User: The target is diaminobutyrate-2-oxoglutarate aminotransferase from Gammaproteobacteria.

Target sequence: MRLTRVTNIFNQLFTVSENTLLVSGASEPFYKASTKNSKAKIHSRENYLSSALHEIAHWAIAGEKRRQLDDFGYWYEEEGRTLEQQLQFEQVEIKPQAIEWLLSLACNQPFYFSADNLSQEMEASEHFKQAVYRQAVDFLKYGLPYRAENLFKELKKLFRDGHTLSIKELEIQNA

Starting minibinder: QRKEIISEIKSALIIINRILDIYGDDFSDEVFEEFMKEYQESKEEFKRLIPNGSEEELRKLLKKLMRLFSRILFQWLANN

Folding the sequences together gives this model.
């Protein structure tokens, strides 16, 4: 199963180097920071590869200080946003969703622009979709953030025989 | 309306959490810990207000969260 293969390669890459494990099967996604007795854990929802890739993308962009703290995210259910809040949310989601998009393509998983919560998906604006696209193109040209770049390379080896992703593959999905 | 204010508070908490995820390392440890403390205290205040908090109490919390967001952005801009 693709989720098992992605989980195994994530854990091979990061269990020692980042003291972090990816664990599937949670009812809702969350991040548990490391303690002196346990590694940090990214908990993805049930058996969904899309949930795992989403959580990995946020983890890969999150700073070291933030990764020292739990993130349970349970306030996101059944919420709406004002237009101003939606624009603010979109601004902070450009990089994480660009990373998720590239990781998804690397393992042949469909990617959808979405709000980051479990209760409601909101349609992304065309401005946001174009911003995420431009960010993904930049990541392809100049490299992803370190943790995401390492996983991206290994996923391409595992699922694409090491072949690179073209900008055209992003343009097709962005259409 | 009370439901709309609650929704706006949830959204503000999400947005503040995300900006601290992405830009947390751009702050000193002291400044980051201060922002995280205020964020966590606001989450706890929200939990207490959800069952029986008045619209005025909820609007006050929302204003506090919008000020916190602005302070985080201002500090980030000053550092970058």
């Amino acid at each position: 199963m693709r989720l098992t293969r992605v989980t195994n390669i994530f854990n091979q890459l990061f269990t020692v180097s980042e003291n972090t494990l990816l664990v599937s099967g949670a009812s809702e996604p969350f991040y548990k920071a490391s303690t002196k007795n346990s590694k940090a854990k990214i908990h993805s929802r049930e058996n969904y590869l899309s949930s795992a890739l989403h959580e990995i993308a946020h983890w890969a962009i999150a700073g070291e200080k933030r990764r020292q703290l739990d993130d349970f995210g349970y306030w996101y259910e059944e919420e709406g946003r004002t237009l101003e809040q939606q624009l603010q949310f979109e601004q902070v989601e450009i990089k994480p969703q660009a990373i998720e998009w590239l990781l998804s393509l690397a393992c042949n998983q469909p990617f959808y622009f979405s709000a980051d919560n479990l209760s409601q998906e909101m349609e992304a604006s065309e401005h946001f979709k174009q911003a995420v696209y431009r960010q993904a193109v930049d990541f392809l040209k100049y490299g992803l953030p370190y943790r995401a770049e390492n996983l991206f390379k290994e996923l391409k080896k595992l699922f694409r025989d090491g072949h690179t992703l073209s900008i055209k593959e992003l343009e097709i999905q962005n259409a | 309306q009370r439901k709309e204010i609650i929704s706006e508070i949830k959204s503000a908490l999400i947005i503040i959490n995300r900006i601290l995820d992405i830009y947390g390392d751009d702050f000193s440890d002291e400044v980051f810990e201060e922002f995280m403390k205020e964020y966590q205290e606001s989450k706890e205040e929200f939990k207490r207000l959800i069952p029986n908090g008045s619209e005025e109490e909820l609007r006050k919390l929302l204003k506090k969260l919008m000020r916190l967001f602005s302070r985080i952005l201002f500090q980030w801009l000053a550092n970058n």

Advisor: All structures and binding effects here are computed, and none is measured by experiment.

User: I only have budget for variants that improve binding. Does E8T with L20W qualify?

Advisor: It doesn't; predicted binding drops sharply. In the starting binder, E8 rests against target T82 and makes a backbone hydrogen bond to target Q85, while L20 only grazes target R66. The variant cannot be placed reliably, so its contacts cannot show which swap is responsible. The starting design remains the incumbent.

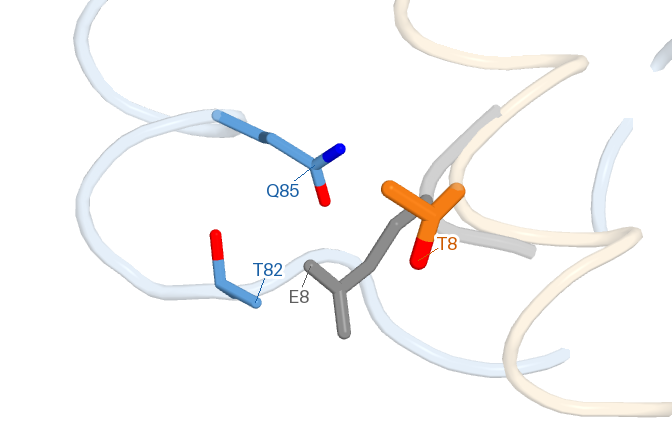
E8T beside target T82 and Q85, with the old side chain gray, the new one orange and target residues blue. Throughout, dashed lines are the polar contacts of just the one model drawn; some don't hold up in repeat predictions, and the text doesn't count them.

User: Will the target be bound less tightly after I15M and D21N?

Advisor: No, about equally tightly in the prediction, so neither is kept. Binder M15 covers target Q85, Q88 and F89 as isoleucine does. Binder N21 keeps the backbone hydrogen bond to target G63 and trades a salt bridge with target R66 for a hydrogen bond. Relief from the like charge of target D71 may offset that loss.

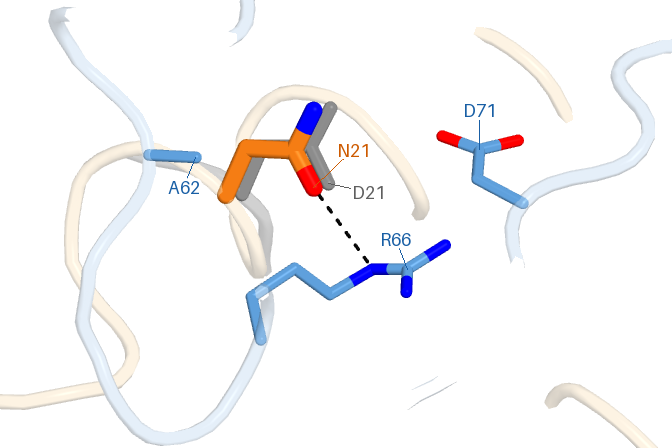
D21N with target A62, R66 and D71.

User: Is binding gained or reduced with E8Q?

Advisor: Gained, as modelled, and this variant becomes the incumbent. Binder Q8 keeps the contact with target T82 and the backbone hydrogen bond to Q85, and now also lies against Q85. A neutral amide with glutamate's reach may settle better on this polar patch.

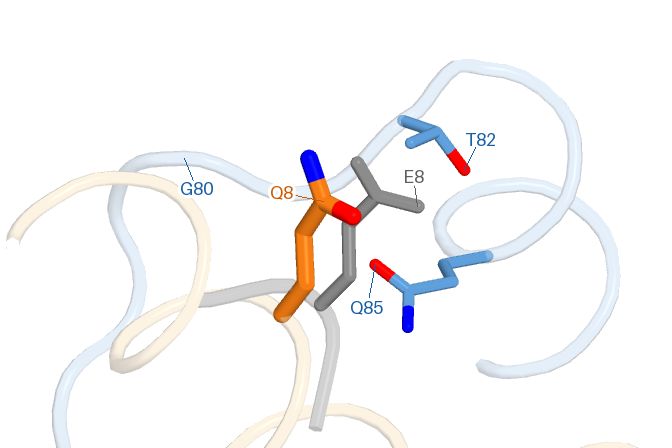
E8Q with target G80, T82 and Q85.

User: Does L20R earn a place in my budget?

Advisor: It doesn't; expected binding falls steeply. Binder L20 hardly meets target R66, yet with arginine there is no dependable bound arrangement. Repulsion between the two arginines is a plausible cause, suggesting that charge matters even at the edge of an interface.

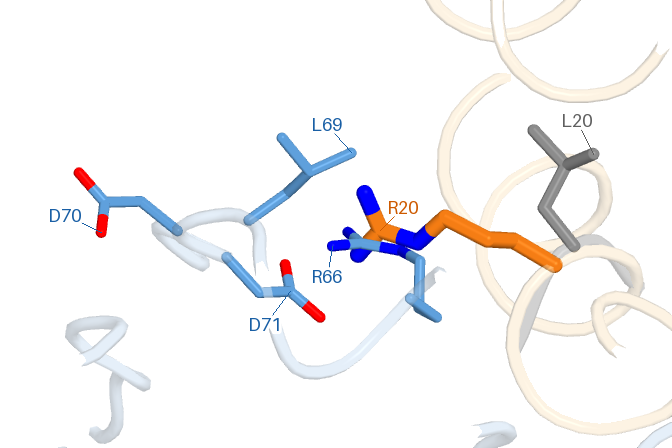
L20R overlaid on the incumbent's pose, near target R66, L69, D70 and D71.

User: Will the target be held less tightly after F32L and L62W?

Advisor: Yes, far less tightly, by prediction. Binder F32, in the second helix, spans target K65, R66 and L69, while binder L62, in the third, just brushes target Q85. No convincing complex emerges afterward. Losing the broad aromatic face could be the cause, but so could the added bulk of tryptophan.

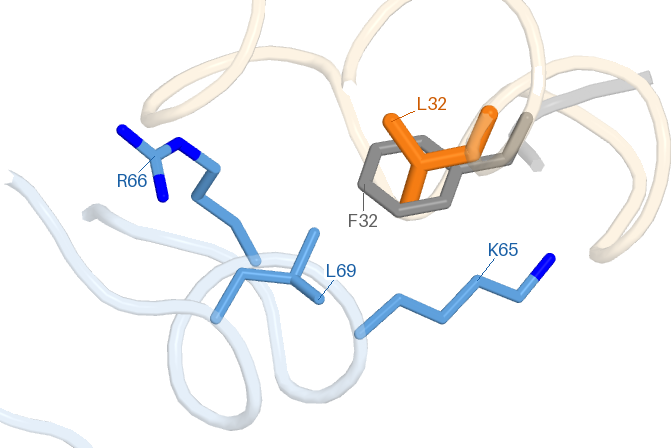
F32L with target K65, R66 and L69.

User: Is binding gained or reduced with R18E?

Advisor: Greatly reduced, in the prediction. Binder R18, on the first helix, hydrogen-bonds to target H58, lies against H58 and V92, and forms a salt bridge with E93. The variant has no reliable placement, probably because glutamate turns attraction to target E93 into repulsion.

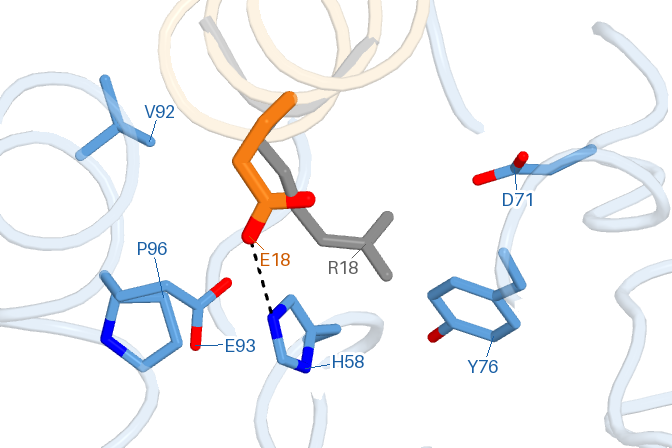
R18E with target H58, V92 and E93.

User: Does R18A with D25Q qualify for my budget?

Advisor: It doesn't; computed binding goes far down, again without a trustworthy complex. Alanine cannot reproduce binder R18's salt bridge or side-chain hydrogen bond. Binder D25 hydrogen-bonds to the backbone of target E64 and K65 and pairs with K65's charge, a pairing glutamine cannot make. Either loss may contribute.

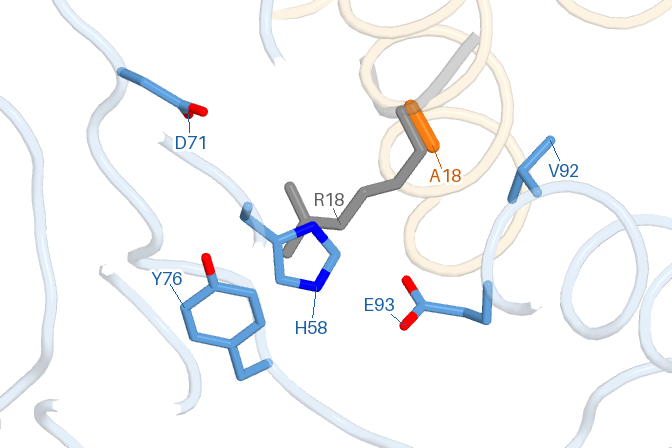
R18A overlaid on the incumbent's pose, near target H58, V92 and E93.

User: Will the target be bound less tightly after K43Q?

Advisor: No, it is predicted to be bound more tightly, and K43Q joins E8Q in the incumbent. Binder K43, in the second helix, has no lasting target contact, whereas Q43 hydrogen-bonds to target W75. Binder I14 also gains contact with target W75 and Y76, so the amide may help seat this aromatic loop against both helices.

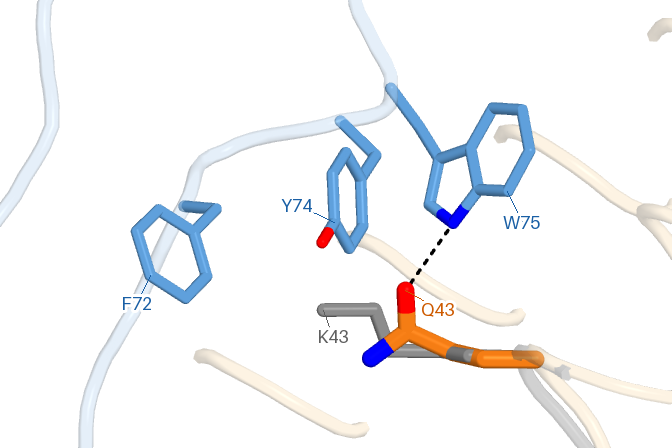
K43Q with target F72, Y74 and W75.

User: Is binding gained or reduced with L20H?

Advisor: Neither; predicted binding is about unchanged, and the incumbent stands. Histidine skims target R66 as leucine does, although binder D21 stops nestling against that arginine. Histidine is mostly uncharged, which may be why it is tolerated where arginine is not.

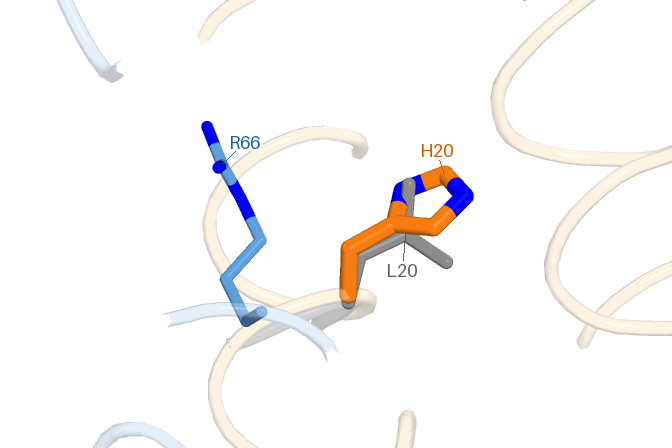
L20H with target R66.

User: Is I14L with I22L worth my budget?

Advisor: It is; modelled binding goes up, and both swaps enter the incumbent. Binder L14 keeps target W75, Y76 and F89 but gives up E77. Binder L22 meets target I61 and V92 as before. Leucine branches farther from the backbone and may fit these hydrophobic patches better, though the contacts don't explain the gain or single out either swap.

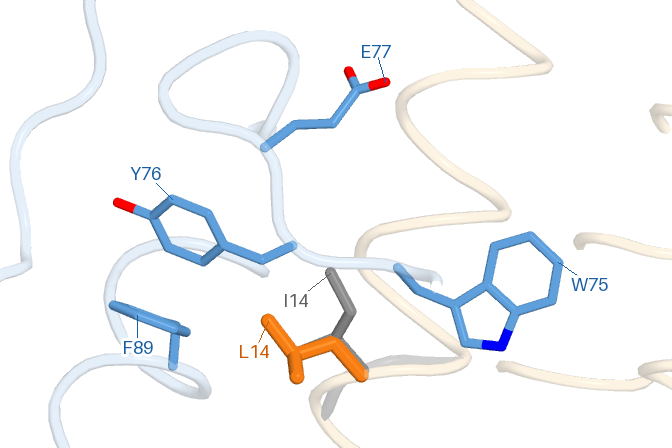
I14L with target W75, Y76, E77 and F89.

User: Will the target be held less tightly after D21K?

Advisor: Yes, much less tightly, as computed. Binder K21 keeps the backbone bond to target G63 but forms its salt bridge with target D71 instead of R66. Binder L22 and Y23 gain contacts, while binder Q8 loses target T82 and its bond to Q85, and binder I15 loses target Q88. A positive charge beside target R66 may shift the helix and loosen its far end.

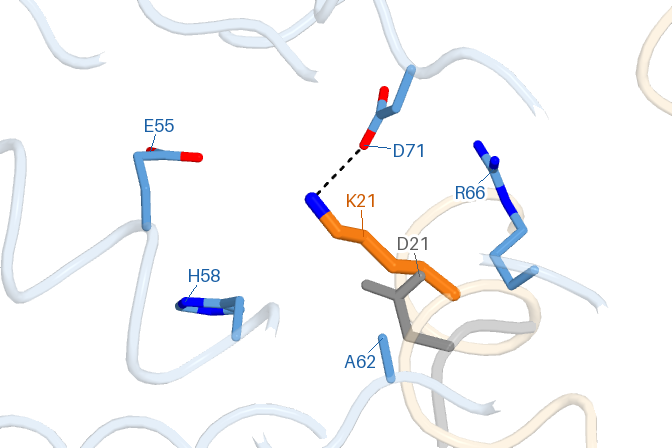
D21K with target H58, A62, R66 and D71.

User: Is binding gained or reduced with A12S and I19Y?

Advisor: Neither; the prediction is roughly level, so both are left behind. Binder position 12 still only grazes target Q85, and binder Y19 leans on target V92 as isoleucine does. Binder R18 loses its hydrogen bond to target H58 without evident net cost. Neither new hydroxyl appears to find a partner.

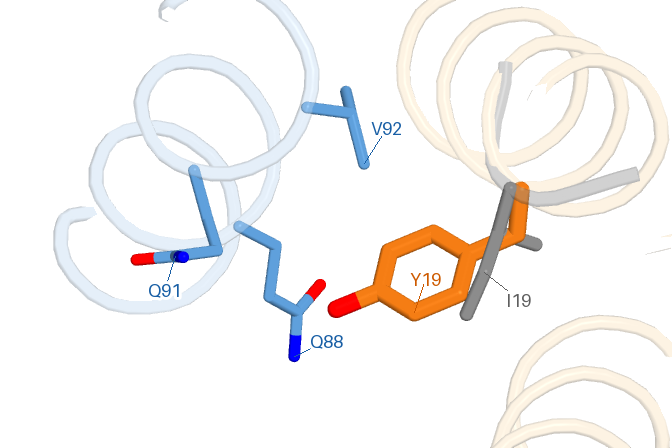
I19Y with target Q88, Q91 and V92.

User: Does L14I with L22R qualify for my budget?

Advisor: It doesn't; predicted binding drops heavily. Back at isoleucine, binder position 14 loses target Y76. Binder R22 keeps target I61 but leaves V92 and meets the like charge of K95. Elsewhere, binder K10 loses its salt bridge to target E77, and binder D25 nears the acidic target E64. Charge on a hydrophobic patch is a likely problem, but the swaps' effects aren't separated.

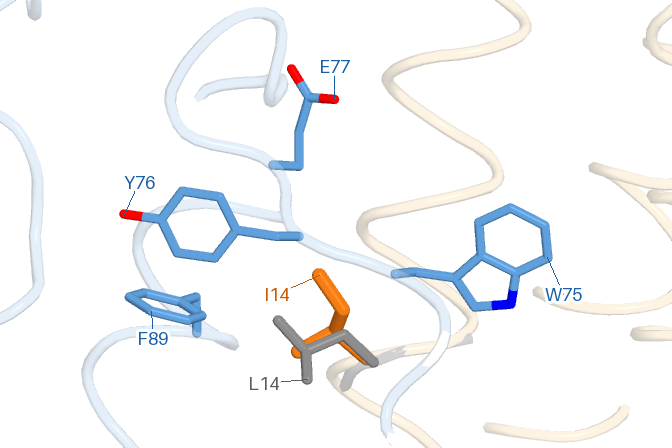
L14I with target W75, Y76, E77 and F89.

User: Will the target be bound less tightly after A12W?

Advisor: No, about equally tightly in the model, so the incumbent keeps A12. Alanine scarcely reaches target Q85, while tryptophan lies against it. Covering more of a polar side chain apparently adds little.

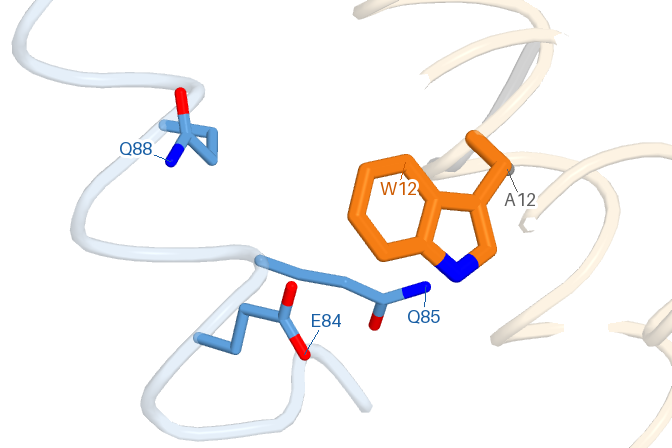
A12W with target E84, Q85 and Q88.

User: Is binding gained or reduced with L20M and Q40F?

Advisor: Gained, by prediction, and both pass into the incumbent. Binder M20, like leucine, is only in glancing contact with target R66. Binder Q40 has no consistent partner, but F40 meets target L69, which binder F32 and M36 also touch. Extending that hydrophobic cluster is a reasonable explanation, although neither swap is tested alone.

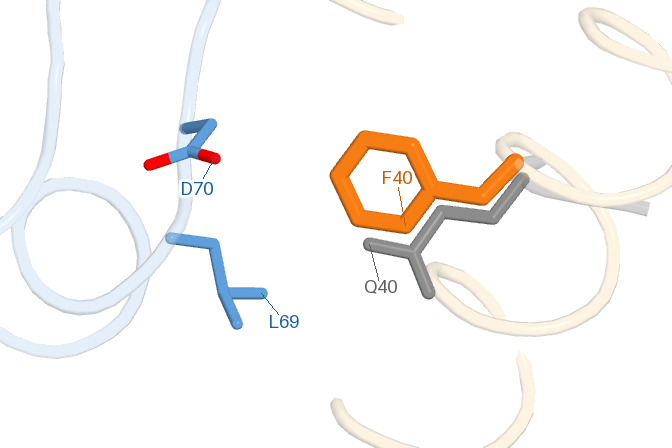
Q40F with target L69 and D70.

User: Should my budget go to R2K with D21K?

Advisor: No; expected binding goes down. Binder position 2 makes no lasting target contact with either side chain. Binder K21 keeps target A62 and G63 but again exchanges the salt bridge with R66 for one with D71. The decline agrees with that of D21K alone, suggesting that the two bridges are not interchangeable.

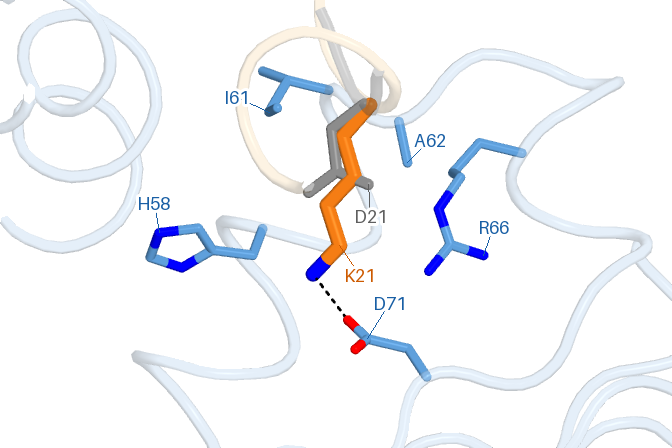
D21K with target I61, A62, R66 and D71.

User: Will the target be held less tightly after L65A?

Advisor: No, about as tightly, according to the prediction, and the incumbent stays. Neither side chain at this position in the binder's third helix steadily touches the target. Binder S11 picks up contact with target Q85, to no apparent benefit.

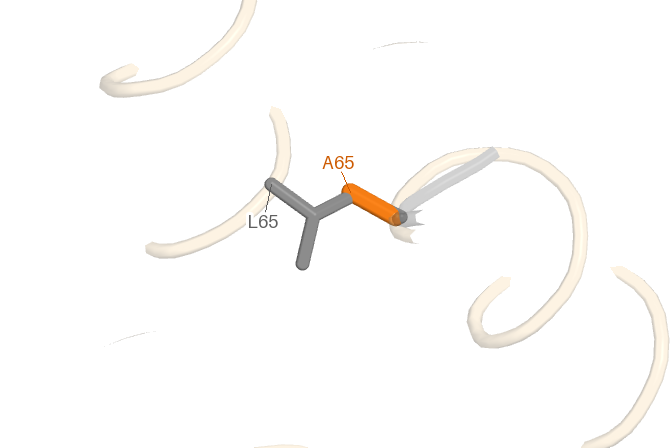
L65A, with no target residue close enough to draw.

User: Which design comes out best, and what does this target want from a binder?

Advisor: The best carries E8Q, I14L, L20M, I22L, Q40F and K43Q. It is predicted to bind far better than the start, with a confidently modelled interface.

Final sequence: QRKEIISQIKSALLIINRIMDLYGDDFSDEVFEEFMKEYFESQEEFKRLIPNGSEEELRKLLKKLMRLFSRILFQWLANN

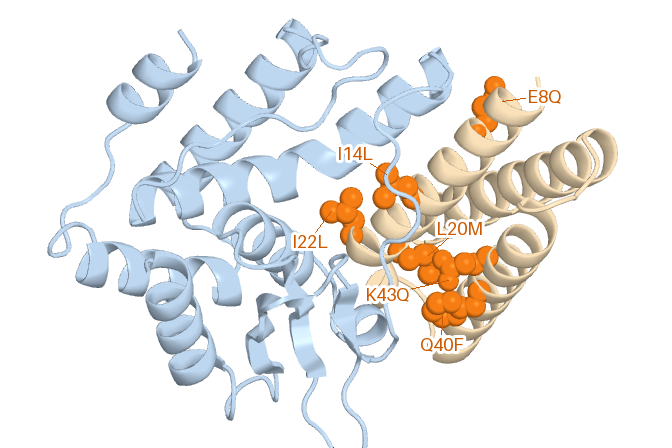
The final complex, with the target pale blue, the binder pale orange and side chains that differ from the start as orange spheres.

On the binder's first helix, the predictions favor glutamine at 8 against target T82 and Q85, and arginine at 18, which in the final complex bridges to target D71 and E93. They favor hydrophobic side chains around it: leucine at 14 on target Y76 and F89, isoleucine or methionine at 15, and leucine at 22 on target I61 and V92. Binder D21 and D25 hold the target backbone from G63 to K65, and asparagine appears tolerable at 21.

On the second helix, they favor glutamine at 43 for target W75, and the hydrophobic set of binder F32, M36 and F40 around target L69. The benefit of F40 is seen only together with M20, just as the two leucines are adopted only as a pair.

The predictions argue against replacing binder R18, against positive charge at binder positions 20 and 21 near target R66, and probably against it at 22. Shrinking binder F32 is also suspect, though that evidence comes from a paired swap. Extra bulk at binder positions 12 and 19 shows no predicted benefit.